# Minibinder variants against a cyclin-dependent kinase 2-associated protein

The target is cyclin-dependent kinase 2-associated protein from Platyhelminthes.

Target sequence: MTQNTSIPVSYPMMPPIDDLNKYAHLLQVIEEMGRDIKPTYANNKNAAERLKKNIHTARILVRECVSELERVMKA

Starting binder sequence: NKIKLFKLEIKFYEYKHKIKKLMVILKSLIEELKHAAKHSPEASKAIIEAMIETLEEIDKLLEKLEKLLEEAIEAFEEIEEEEEEQ

All structures and outcomes here are computed predictions, not laboratory measurements.

## 1. T54E

Is the T54E variant worth synthesizing if the goal is tighter predicted binding?

Prediction: Probably not; binding looks unchanged, so the starting design remains the parent sequence. Thr54, on binder helix 2, rests against target Ile55 and Arg59. Glutamate keeps only the Ile55 contact and forms no salt bridge with Arg59, while binder Glu57 loses its bridge to target Arg63. These losses do not explain the even result.

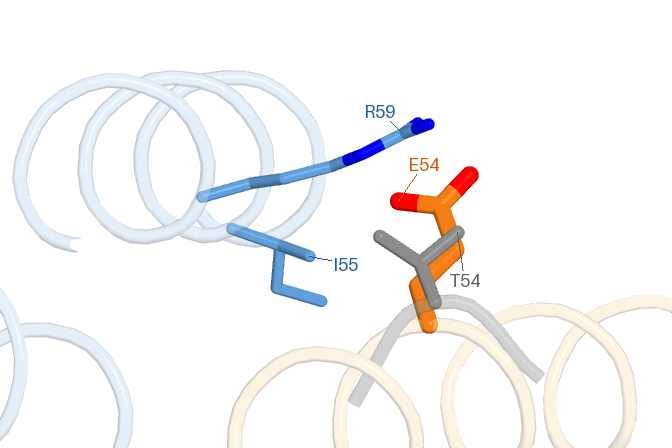
T54E, with the old side chain in gray, the new one in orange, and target Ile55 and Arg59 in blue. In every panel, a dashed line is a polar contact in that particular model; some don't hold up in repeat predictions, and the text doesn't count them.

## 2. L61M

Would the L61M variant be expected to bind more weakly than the parent sequence, or more strongly?

Prediction: Probably neither, and Leu61 stays. This helix 2 leucine contacts target Val62 and Arg63. Methionine keeps both and also reaches Arg59, suggesting that either hydrophobic side chain does the job.

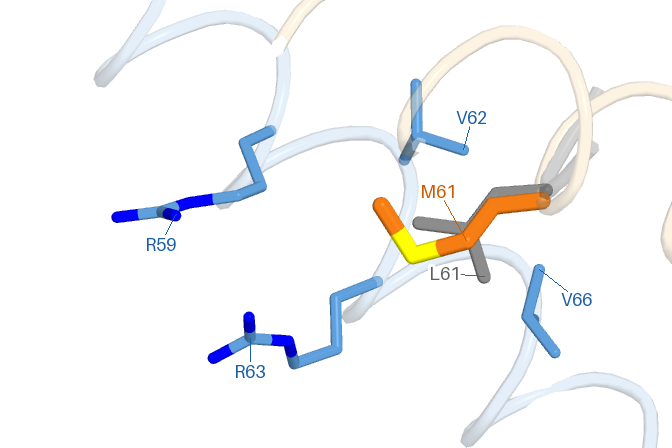
L61M beside target Arg59, Val62, Arg63 and Val66.

## 3. K64N

Is K64N modelled as a better binder, a worse one, or equivalent?

Prediction: A worse binder, so the mutation is dropped. Lys64, on binder helix 2, lies against target Val66 and forms a salt bridge with Glu70. The variant cannot be placed reliably on the target. Short, neutral asparagine presumably lacks the reach and charge to replace lysine.

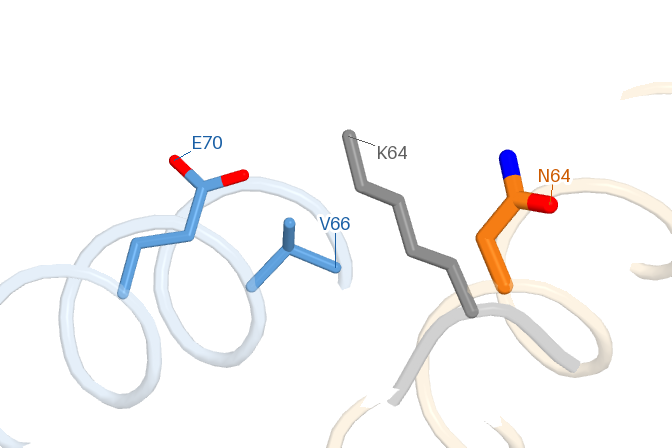
K64N with target Val66 and Glu70.

## 4. L29T

For tighter predicted binding, is L29T worth making?

Prediction: No, it probably binds worse. Leu29, on binder helix 1, covers target Met33, Gly34 and Ile37, whereas threonine gives no dependable binding geometry. Glycine leaves room for a bulky partner, and the smaller, more polar threonine may fill that space poorly. Leucine is retained.

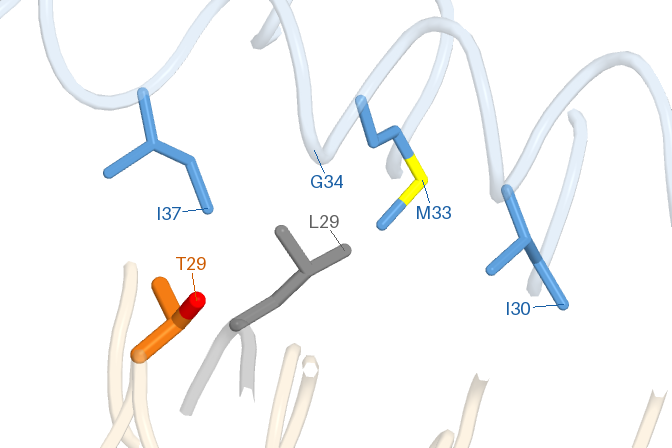
L29T near target Ile30, Met33, Gly34 and Ile37.

## 5. L55A

Should L55A weaken or strengthen computed binding?

Prediction: Weaken it, most likely, so the parent sequence stands. Binder Leu55, on helix 2, meets target Met33 and Ile55. With alanine, the arrangement of the complex is uncertain. A lone methyl group probably cannot reproduce leucine's fit against these nonpolar residues.

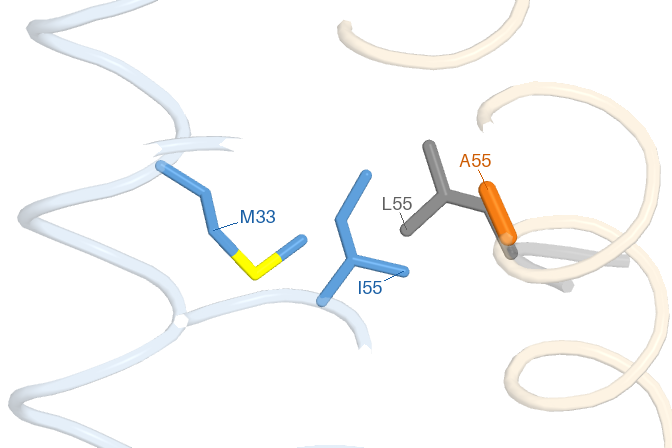
L55A with target Met33 and Ile55.

## 6. M51I

Evaluate M51I: is the predicted binder better, worse, or equivalent?

Prediction: Worse, and Met51 is kept. From binder helix 2, methionine reaches target Leu51, Lys52 and Ile55. The variant yields no trustworthy contacts to compare. Isoleucine is also hydrophobic, so shape is the likely problem: it is shorter, less flexible and branched next to the backbone.

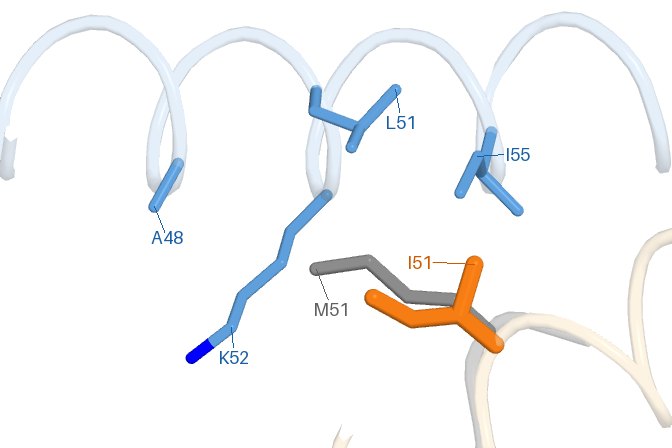
M51I among target Ala48, Leu51, Lys52 and Ile55.

## 7. L33I

Does the expected affinity of L33I make it worth synthesizing?

Prediction: Probably not; binding looks about the same. Leu33, on binder helix 1, only grazes target Ile37. Isoleucine brings a backbone hydrogen bond to target Tyr41, and binder Tyr15 gains a contact with target Asp19. These additions apparently count for little, and the mutation is not carried forward.

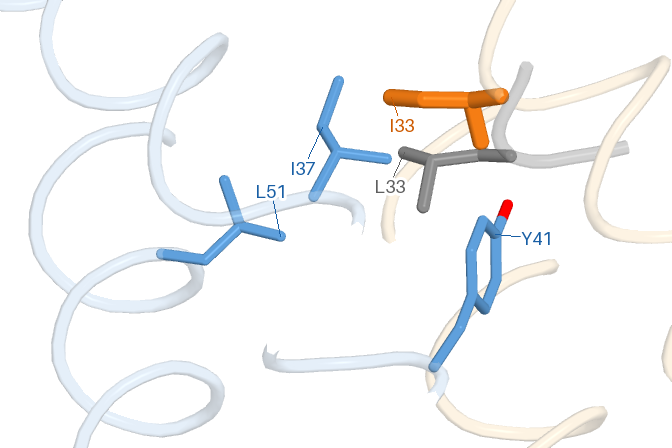
L33I beside target Ile37, Tyr41 and Leu51.

## 8. F12L

Would F12L have weaker or stronger modelled binding than the parent sequence?

Prediction: Weaker, most likely, so Phe12 stays. This helix 1 residue makes only glancing contact with target Leu69, yet leucine leaves the binder's placement in doubt. So light a contact does not explain the result, though the ring might help support the binder's own fold.

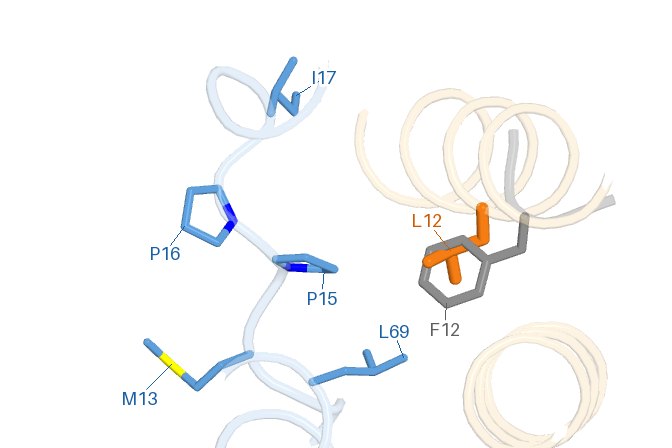
F12L with target Met13, Pro15, Pro16, Ile17 and Leu69.

## 9. I25Q

Is I25Q expected to be a better, worse, or equivalent binder?

Prediction: A worse binder, and it is set aside. Ile25, on binder helix 1, sits against target Ile30. No reliable complex emerges with glutamine, whose polar amide is probably a poor match for that hydrocarbon surface.

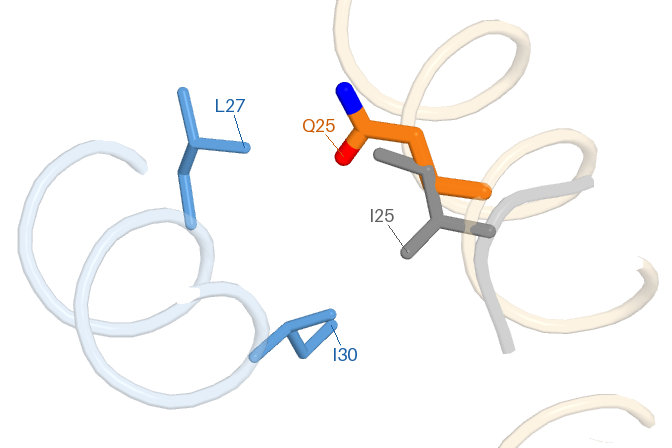
I25Q near target Leu27 and Ile30.

## 10. L68N

Is L68N worth making in pursuit of higher predicted affinity?

Prediction: No, it probably binds worse, and the parent sequence is unchanged. Leu68, on binder helix 2, contacts target Leu69 and Glu70. Where asparagine would sit is unclear. It branches much as leucine does but is polar, so it likely gives up a well-fitted hydrophobic contact.

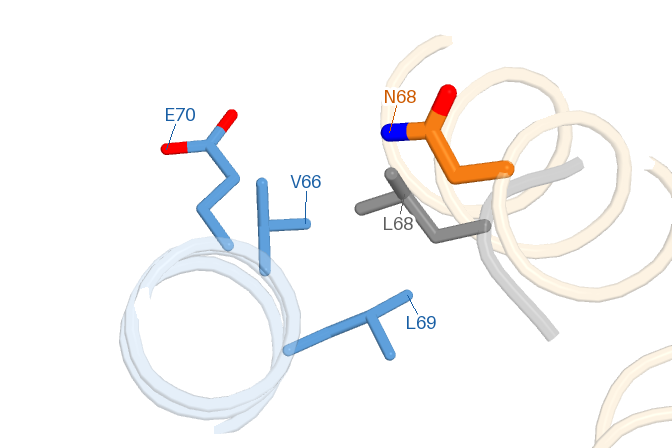
L68N with target Val66, Leu69 and Glu70.

## 11. L55F

Would L55F be predicted to bind more weakly or more strongly?

Prediction: Far more weakly, most likely, so leucine stays. Binder Leu55 fits against target Met33 and Ile55, but the phenylalanine variant has no well-defined position on the target. Its rigid ring may crowd the site. Since alanine also fares worse, this position appears to need a side chain of about leucine's size.

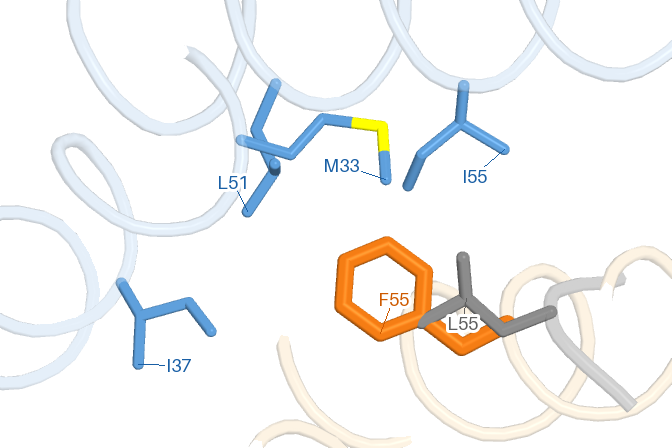
L55F among target Met33, Ile37, Leu51 and Ile55.

## 12. L68F

Evaluate L68F: is computed binding better, worse, or equivalent?

Prediction: Far worse, and the mutation is discarded. Binder Leu68 lies against target Leu69 and Glu70, while the variant is too uncertain for contacts to be assigned. Taken with L68N, this suggests that the site needs leucine's shape as well as its nonpolar character.

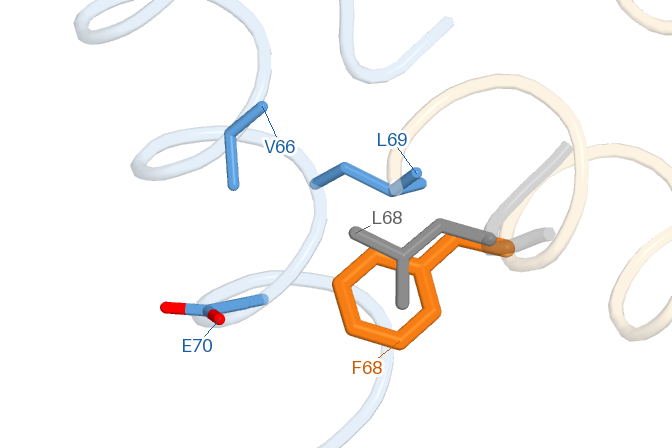
L68F beside target Val66, Leu69 and Glu70.

## 13. L62S

If tighter modelled binding is the goal, does L62S merit synthesis?

Prediction: No, it probably binds worse. Binder Leu62, on helix 2, touches target Val62, and serine gives no convincing bound structure. A small polar residue may leave a gap at the interface or destabilize the helix. Leucine remains.

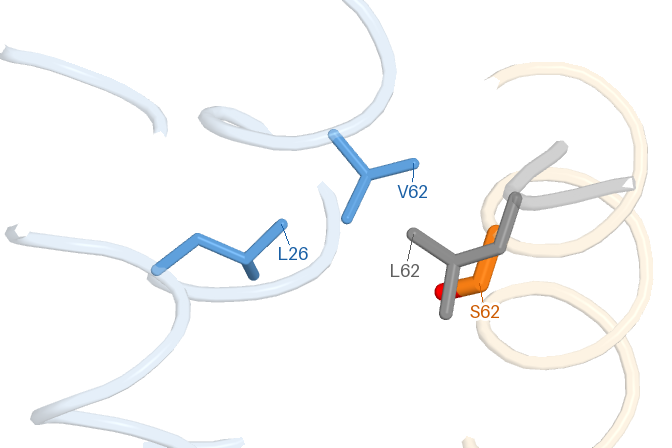
L62S with target Leu26 and Val62.

## 14. L69Q

Is L69Q expected to weaken binding or strengthen it?

Prediction: Weaken it, most likely, so the parent sequence is kept. Binder Leu69, on helix 2, meets the target's own Leu69. The glutamine variant cannot be positioned with confidence. Burying an amide against leucine would plausibly cost hydrogen bonds to water without replacing them.

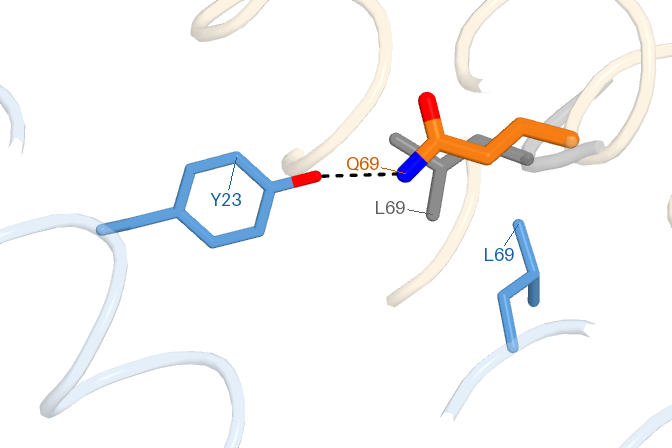
L69Q near target Tyr23 and Leu69.

## 15. Y15K

Is Y15K a better, worse, or equivalent predicted binder?

Prediction: A better binder, and it becomes the parent sequence. Tyr15, on binder helix 1, contacts target Leu20 and Tyr23. Lysine keeps both and also reaches target Asp19, forming a salt bridge. Its long hydrocarbon stem seems to stand in for the ring while its charged tip pairs with the acid. That apparently outweighs a lost contact between binder Leu68 and target Glu70.

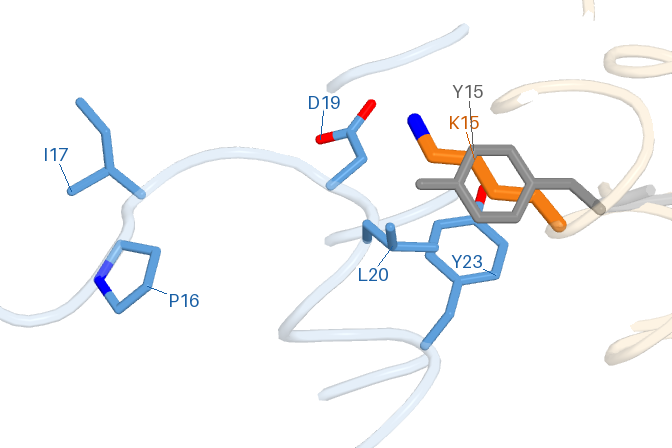
Y15K with target Pro16, Ile17, Asp19, Leu20 and Tyr23.

## 16. L22V

With Y15K in place, is L22V worth synthesizing for tighter predicted binding?

Prediction: Yes, likely worth it; it is expected to bind far better than the parent sequence and is carried forward. On binder helix 1, valine contacts the same target residues as Leu22 does: Leu26, Leu27 and Ile30. Nearby, binder Lys18 gains contact with target Tyr23, and binder Lys21 with target Leu27. The shorter side chain may let the helix settle closer, bringing its neighbors into the interface.

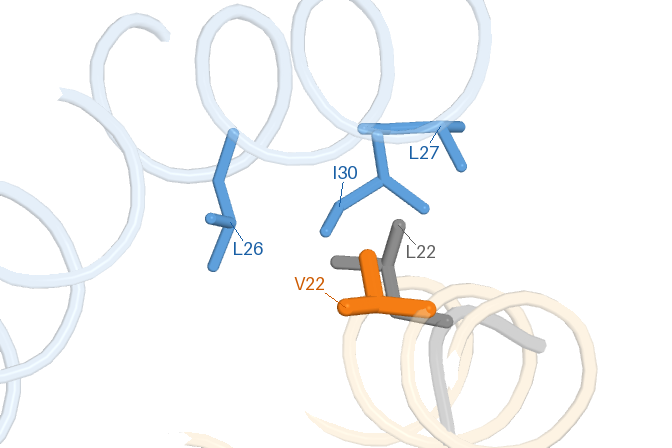
L22V beside target Leu26, Leu27 and Ile30.

## What this target wants from a binder

The best design is Y15K+L22V, which has a confidently modelled interface and is predicted to bind far better than the starting design.

Final sequence: NKIKLFKLEIKFYEKKHKIKKVMVILKSLIEELKHAAKHSPEASKAIIEAMIETLEEIDKLLEKLEKLLEEAIEAFEEIEEEEEEQ

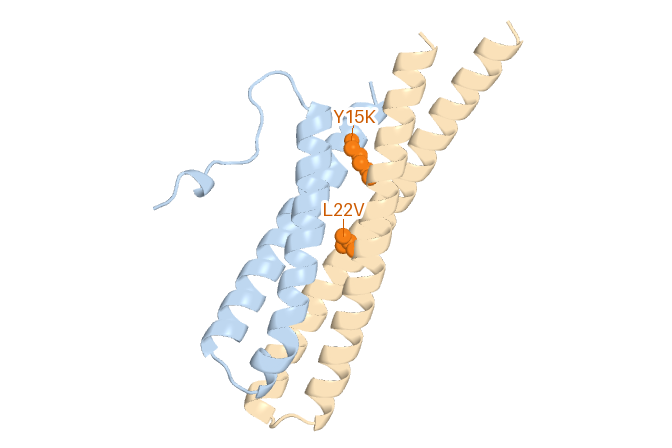
The whole final complex, with the target in pale blue, the binder in pale orange and the Y15K+L22V side chains as orange spheres.

The predictions favor two binder helices that lay closely fitted nonpolar side chains along the target's helices. On helix 1, Val22, Ile25 and Leu29 cover the target surface from Leu26 to Ile37, with valine much preferred to leucine at position 22. On helix 2, Met51 and Leu55 meet target Ile55, Leu62 meets target Val62, and Leu68 and Leu69 meet target Leu69. Binder Phe12 also contacts that leucine and is best kept. Binder Ile58 and Leu65 belong to the same interface, but no variant tests them.

The predictions also favor long, positively charged side chains at binder positions 15 and 64, where lysines pair with target Asp19 and Glu70. Binder Glu57 bridges to target Arg59 and Arg63, though it is never itself mutated. Binder positions 33, 54 and 61 each tolerate the substitution tried, without gain.

The changes to avoid, according to the predictions, are polar residues at binder positions 25, 29, 62, 68 and 69, alanine at 55, isoleucine at 51, leucine at 12, asparagine at 64 and, above all, phenylalanine at 55 or 68.